# A nanobody against ribosomal protein uL24

The surface we are looking at is a patch of strands and loops, mixing acidic and basic side chains, on uL24, a protein of the bacterial large ribosomal subunit. Our binder is a nanobody. Every structure and verdict here comes from computation, and none has been checked by experiment.

Target sequence: MGKINIKKGDLVQVITGAKAERGGDRGKQGKVLRVFTESNRVLVEGINRVTKHTKVGQSQRGSKTGGIEIVEAPIHISNVALVDPSTKKTTRVGYRLETVERDGRERVTRVRFAKSSGKDLA

Starting nanobody: QVQLVESGGGLVQAGGSLRLSCAASGFPSSLKYTWWYRQAPGKEREWVAAITTGSGSTWYADSVKGRFTISRDNAKNTVYLQMNSLKPEDTAVYYCNVTEFRNVPDYSDYWGQGTQVTVSA

Modelled complex:
Amino acid sequence: MGKINIKKGDLVQVITGAKAERGGDRGKQGKVLRVFTESNRVLVEGINRVTKHTKVGQSQRGSKTGGIEIVEAPIHISNVALVDPSTKKTTRVGYRLETVERDGRERVTRVRFAKSSGKDLA
Amino acid sequence: QVQLVESGGGLVQAGGSLRLSCAASGFPSSLKYTWWYRQAPGKEREWVAAITTGSGSTWYADSVKGRFTISRDNAKNTVYLQMNSLKPEDTAVYYCNVTEFRNVPDYSDYWGQGTQVTVSA
């Protein structure tokens, strides 16, 4: 079961699949460009570049359409771990509540932090 | 000139307690964030706990949560780390660190010289 604790701008590391030396992405780090909350997937800069084979459509004329494309594809959040930018190592995410003053009013905000260093995540 | 002095370390039996102090001087009237780290021989330095000056918000590494408490005396510009239920794996040199920001690496970090904590079985 996935839990969205990753946001746009976070640094993540791929933790599944083939290693980089075998043409995969495992161990590579990249910045999260977009989060797809409905599918629990993320688009990560420079990661998950796949060859897409566009399937030949069933045409009554028998014509072929499609081909080979190289596209960046989102990956499921279970395949990445958040990276602590201060240590460059993977980390789990902690949460705390802080009261801040904005426009003369107190507001409670939820702050994410890297459990490895205690530093806030953007 | 900014100075940080850790104190309160020592030798203690497992299950015992110690209170560490981090005294800051030469800082502007408010310190933003104070951190405790520790480093055991042959291991990387690890974060232990942190506190903010304003709200007094505190947060902890999982390995010490429930056993350690960080607190601040703003009048004395001193941060304390109360360490209870100490275990041999808590043995390390403990360092305090003060930063102006909580979410970036800080090349202008202020560090003390450290205080040794030794927990015997």

Numbering runs sequentially along each chain, with no antibody scheme. At the outset, the binder's W35, W47 and W59 gather around the target's loop from K115 to K119, with W59 also reaching strand residues R96 and F113. Framework residues E44 and D62 pair with positive charges on the target, and CDR3 meets the target's D120.

Each variant is built on the best design so far, the incumbent, and compared with it. All replacements are in the binder.

## CDR3 and the target's terminal loop

We begin with T99F in CDR3, which is predicted to be strongly deleterious. The threonine only grazes the target's K119, yet with phenylalanine the calculation finds no reliable binding arrangement. Perhaps there is too little room for a ring.

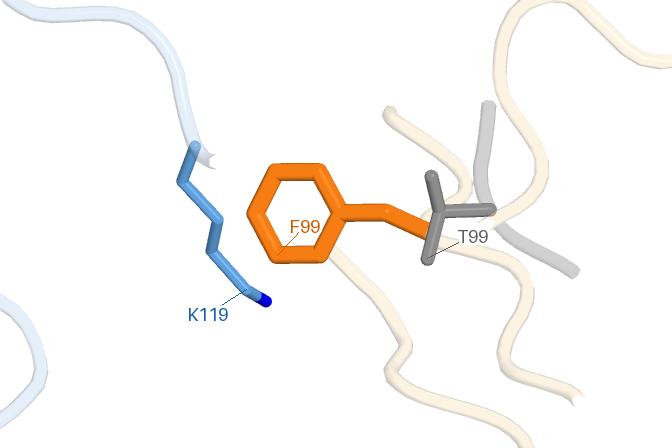
T99F beside the target's K119, with the old side chain gray, the new one orange and target residues blue. In every panel, a dashed line is a polar contact in that particular model; a bond that most other predictions lack is treated as absent in the text.

R102T, further along CDR3, ranks lower. The arginine sits near the target's like-charged R96, but it forms salt bridges with E98 and D120 and a backbone hydrogen bond with D120. Threonine gives no dependable model of the complex, possibly because it is too short to keep those side-chain contacts.

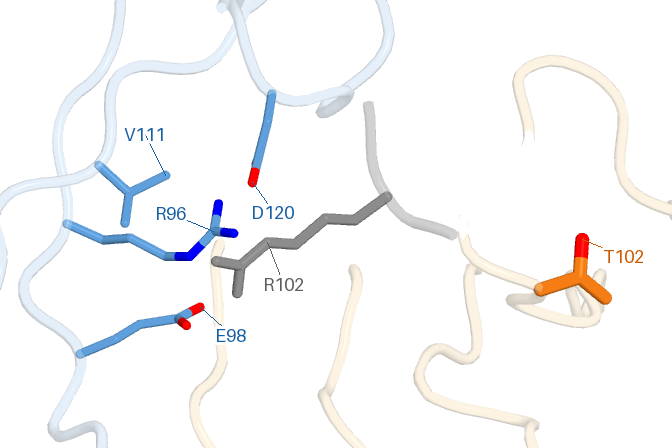
R102T overlaid on the earlier pose, with the target's R96, E98, V111 and D120.

With W59S+R102S+P105S, predicted affinity decreases sharply. Serines take the place of the CDR2 tryptophan lying against the target's R96, F113 and G118, the arginine at D120, and a CDR3 proline that brushes S86. No convincing complex emerges. Much contact surface is removed, but we cannot divide the blame.

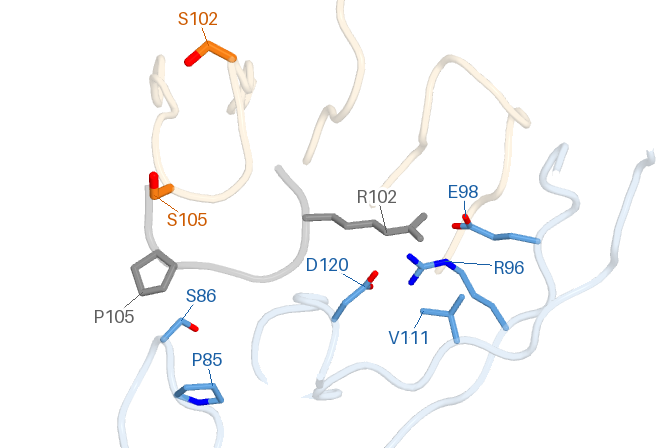
R102S and P105S overlaid on the earlier pose, near the target's P85, S86, R96, E98 and D120.

W35F+S57G+R102T also comes out far behind in the prediction. The CDR1 ring against the target's G118 and K119 shrinks, a CDR2 serine at the edge of E98 goes, and the binder's placement becomes uncertain. R102T is already disfavored alone; the other replacements may add to the cost.

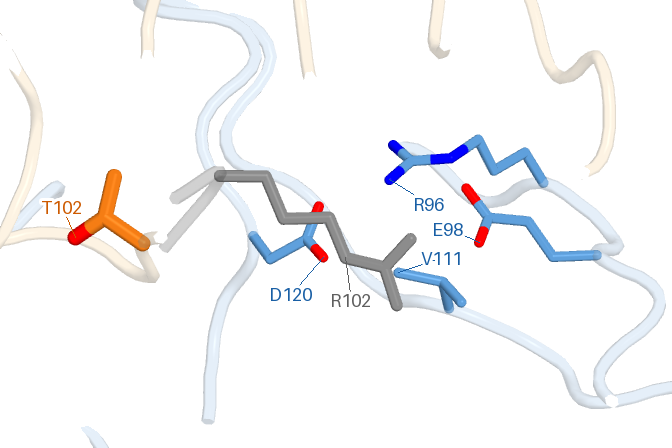
R102T overlaid on the earlier pose, among the target's R96, E98, V111 and D120.

## CDR1, CDR2 and the strand around E98

L31P+W35Y+T52N is predicted to be strongly beneficial and becomes the incumbent. Position 31 in CDR1 has no lasting target contact before or after. Tyrosine 35 rests on the target's G118 and K119, as tryptophan did. In CDR2, asparagine 52 hydrogen-bonds to the target's E98, where threonine made no stable contact, and the binder's S55 and S57 join in. Meanwhile, its R102 gives up the E98 salt bridge and the backbone bond to D120. Neutral donors suit a carboxylate, but this variant cannot tell us which replacement matters.

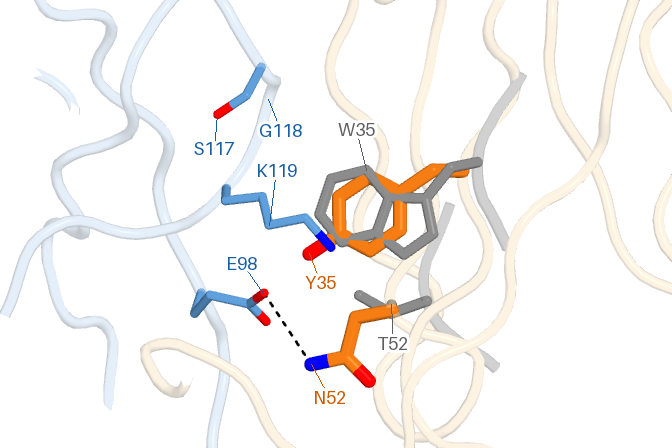
W35Y and T52N with the target's E98, S117, G118 and K119.

S57Q is predicted to be neutral, and the incumbent stays. Serine's hydrogen bond to the target's E98 gives way to glutamine lying against that residue, so this particular bond seems dispensable.

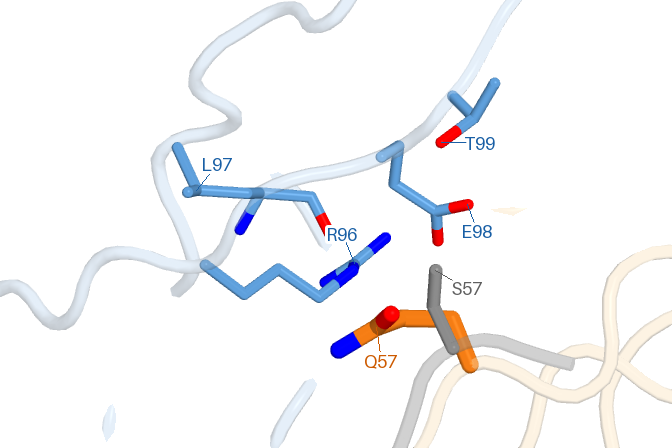
S57Q beside the target's R96, L97, E98 and T99.

The calculation strongly disfavors Y35F+S57E+N103G, and no trustworthy complex results. The ring on the target's G118 and K119 loses its hydroxyl, an acid replaces a donor to E98, and CDR3 loses an asparagine that rests on D120. Any of these could contribute.

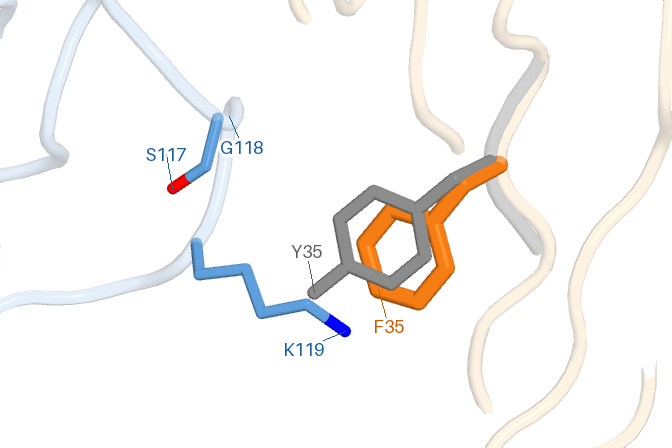
Y35F overlaid on the earlier pose, with the target's S117, G118 and K119.

## Around the acids D120 and E98

R102Y leaves predicted affinity about the same and is not kept. Tyrosine still lies against the target's D120, giving up the salt bridge but also removing a positive charge near R96. Recall that threonine was disfavored here, though in the starting design. Size may matter more than charge.

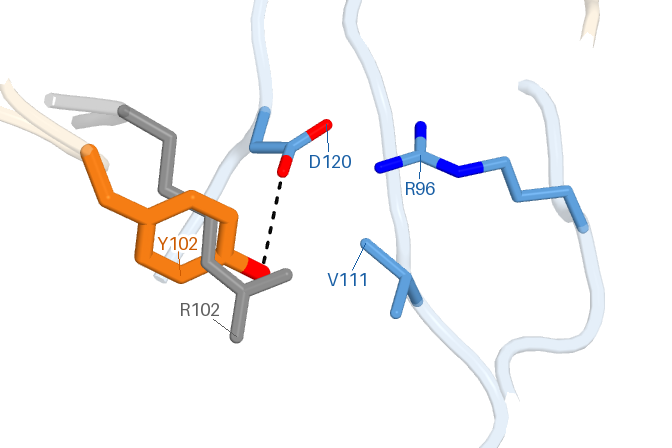
R102Y with the target's R96, V111 and D120.

S57D ranks level with the incumbent, so serine stays. Aspartate puts a negative charge near the target's E98, and the binder's S57 and S55 bonds to that residue disappear. In exchange, it hydrogen-bonds to the side chain and backbone of the target's T99, while the binder's Y33 picks up E98. These changes seem to cancel.

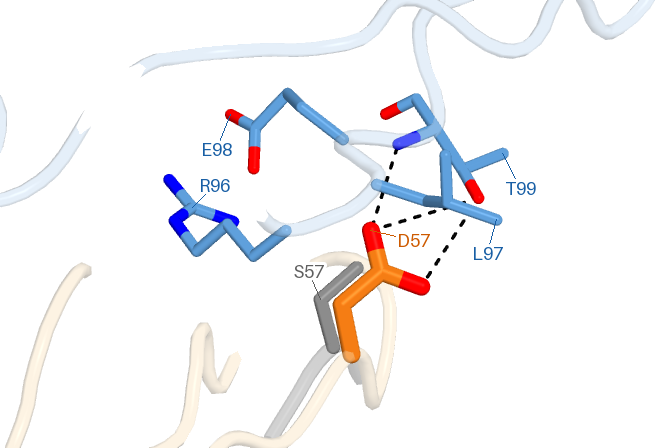
S57D beside the target's R96, L97, E98 and T99.

F101Y, in CDR3, comes out ahead in the prediction and is carried forward. Phenylalanine has no persistent contact with the target, whereas tyrosine lies against D120 and hydrogen-bonds to its backbone. The only chemical difference is a hydroxyl, which plausibly anchors the ring to the loop.

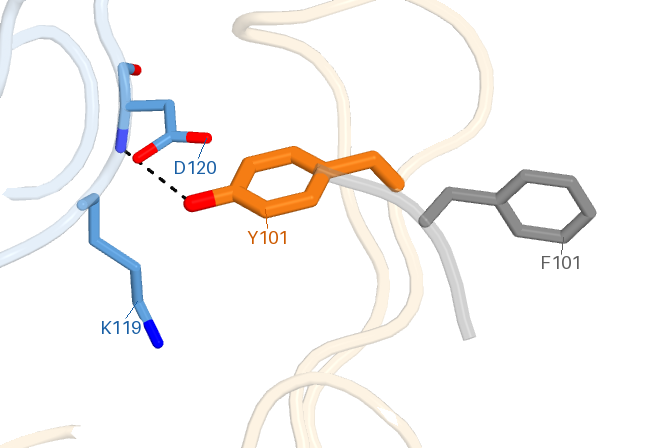
F101Y with the target's K119 and D120.

## The partners of K119 and E98

S57R+N97S+D109Y ranks far lower than this new incumbent. It alters a donor to the target's E98 and two CDR3 partners of K119: the hydrogen-bonding N97 and the salt-bridging D109. The binder no longer settles into a credible position. Stripping partners from the lysine is a plausible cause, though the arginine could also be responsible.

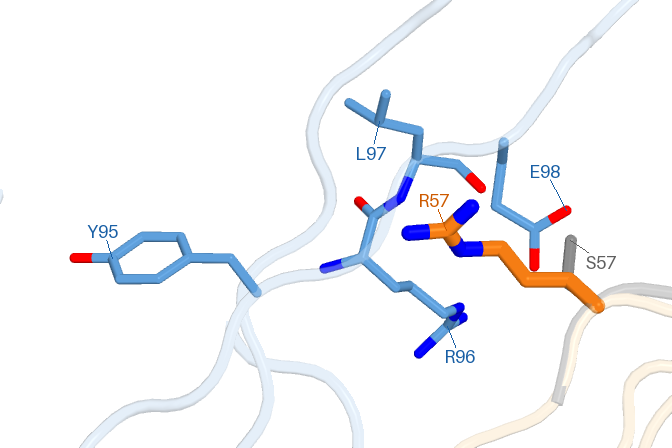
S57R overlaid on the earlier pose, beside the target's Y95, R96, L97 and E98.

N52T, which restores the original residue, is predicted to be neutral and is not adopted. Threonine only skims the target's E98, and the bonds to it from binder positions 52, 55 and 57 vanish. The binder's S57 turns to the backbone of the target's L97, and its Y37 loses packing against S117. So that attractive cluster around E98 appears optional, and the earlier large gain may owe more to L31P, W35Y or both.

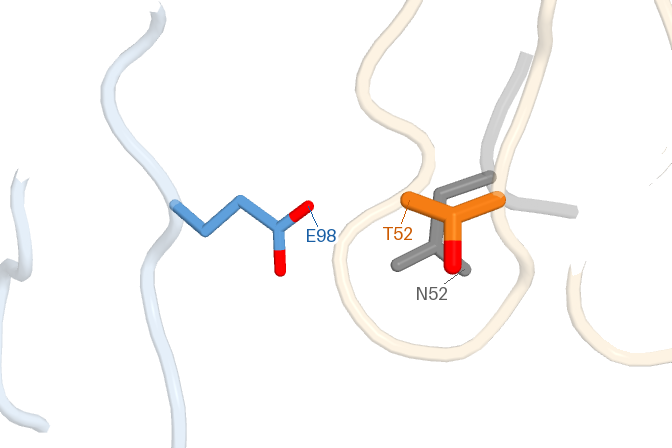
N52T beside the target's E98.

With T99P, predicted affinity decreases. In the incumbent, this threonine lies against the target's K119 and hydrogen-bonds to it; proline hardly reaches it. The binder's Y37 and P105 also lose packing against the target's S117 and P85, while its D62 gains some against K115. Together with the phenylalanine result, this suggests that a small polar residue fits best.

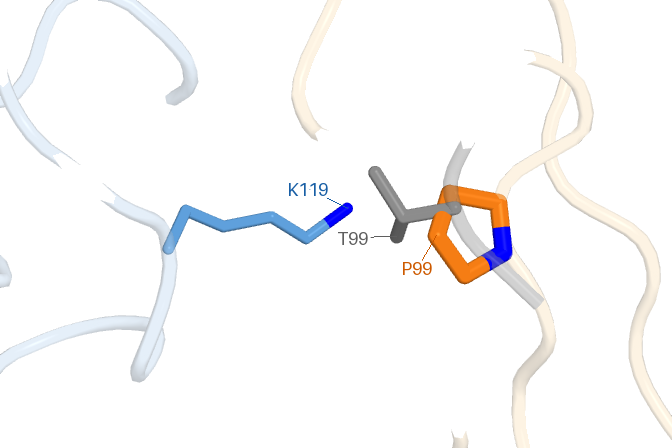
T99P beside the target's K119.

## The aromatic rings along G118 to D120

Y35N+Y101W+Y107D is predicted to be highly deleterious. In the incumbent, Y35 covers the target's G118 and K119 and hydrogen-bonds to the G118 backbone, Y101 holds D120, and Y107 in CDR3 lies against S86 and K119. With all of them replaced, no reliable arrangement is found, so their separate contributions stay unknown.

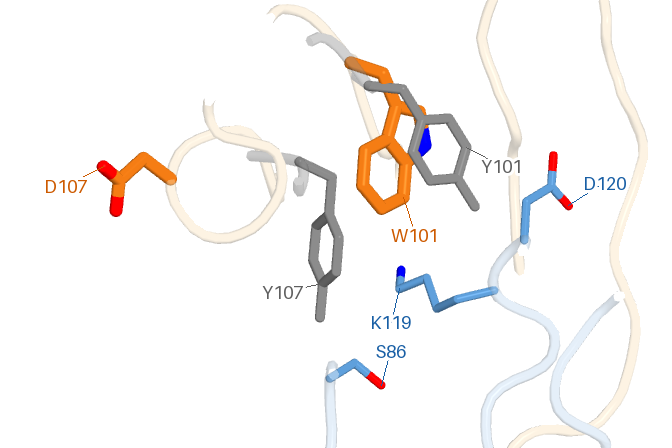
Y101W and Y107D overlaid on the earlier pose, with the target's S86, K119 and D120.

Y35D alone falls far behind in the prediction, again without a believable complex. You might expect an acid to suit the target's K119. But aspartate is too short to reproduce tyrosine's cover of G118 and K119, and that lost surface is a likely explanation.

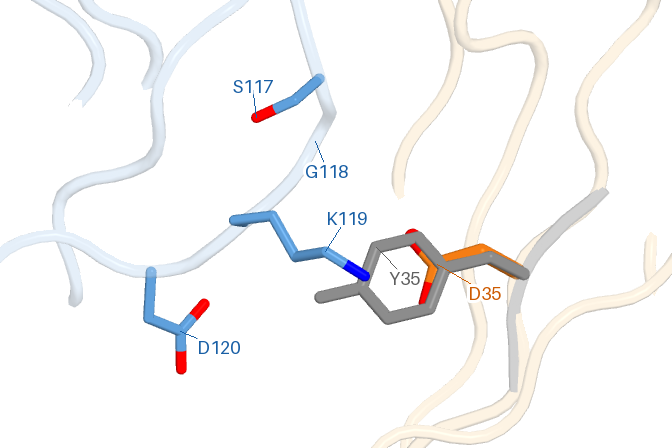
Y35D overlaid on the earlier pose, with the target's S117, G118, K119 and D120.

## The edges of the interface

D109L is disfavored by the calculation. Aspartate's salt bridge to the target's K119 becomes a glancing leucine contact. The binder's D106 and the backbone of its V104 take up the lysine, while its P105 leaves the target's P85. The substitute partners apparently do not make up the loss.

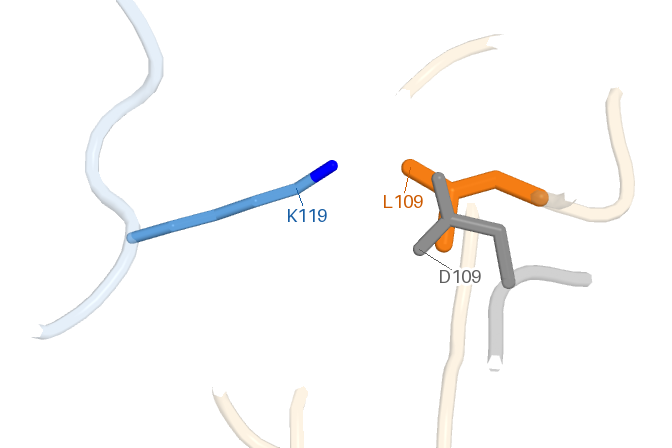
D109L beside the target's K119.

For W59E+N97Y+P105I, predicted affinity decreases steeply and the binder's position is unresolved. An acid replaces the ring that spans the target's R96 and F113 and bonds to the G118 backbone. A bulky tyrosine replaces a partner of K119, and the proline against P85 goes too. No single replacement can be held responsible.

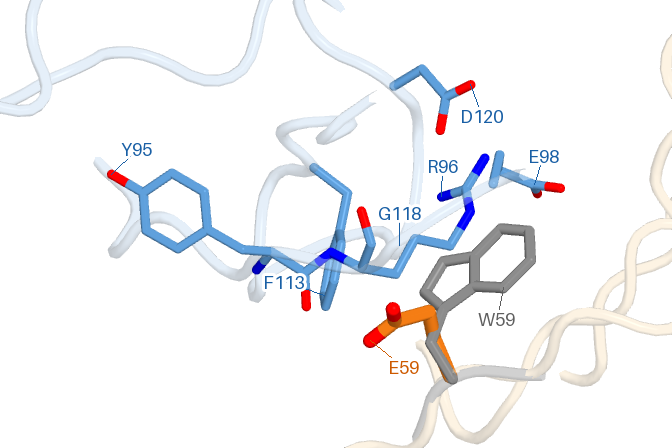
W59E overlaid on the earlier pose, near the target's R96, E98, F113 and G118.

N52Y ranks lower. Asparagine's hydrogen bond to the target's E98 is lost, tyrosine finds no lasting contact, and the binder's P105 comes away from the target's P85. Since threonine loses the same bond without penalty, the ring's bulk is the likelier problem, though the contacts do not establish that.

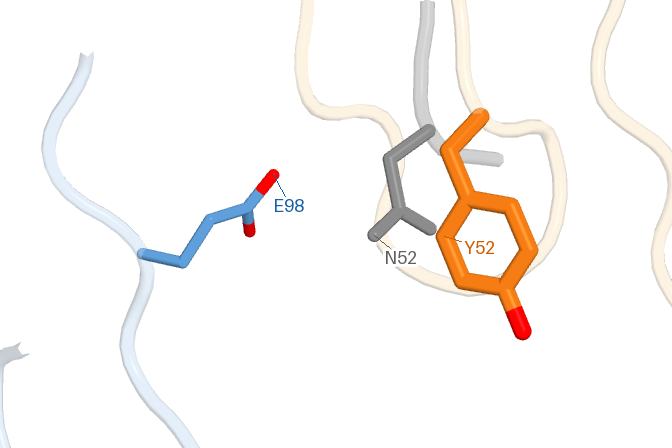
N52Y beside the target's E98.

## What this surface asks of a binder

The best design carries L31P+W35Y+T52N+F101Y. It ranks far above the start in the prediction, and its modelled interface is moderately confident.

Final nanobody: QVQLVESGGGLVQAGGSLRLSCAASGFPSSPKYTYWYRQAPGKEREWVAAINTGSGSTWYADSVKGRFTISRDNAKNTVYLQMNSLKPEDTAVYYCNVTEYRNVPDYSDYWGQGTQVTVSA

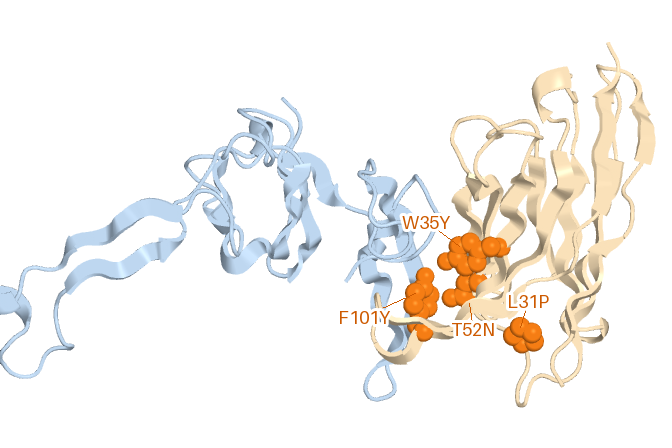
The whole final complex, with the target pale blue, the binder pale orange and side chains that differ from the start as orange spheres.

The predictions favor a binder that wraps the target's loop from S117 to D120 in aromatic rings able to hydrogen-bond to its backbone. Tyrosines at binder positions 35 and 101 have the most direct support. The binder's Y37, W47, W59 and Y107 extend that cover in the model, though none is tested alone.

Around the target's K119, the predictions favor polar partners: a small hydrogen-bonding residue at binder position 99, an acid at 109 and, less certainly, asparagine at 97. The binder's E44 and D62 keep their salt bridges to the target's K89 and K115.

The side facing the target's E98 looks more forgiving. Binder position 57 accepts serine, glutamine or aspartate, and 52 accepts asparagine or threonine. Near the target's D120, position 102 seems to need a large side chain, charged or not.

The calculation disfavors an aspartate in place of the ring at 35, rings at 52 or 99, proline at 99, a short side chain at 102, and leucine in place of the acid at 109.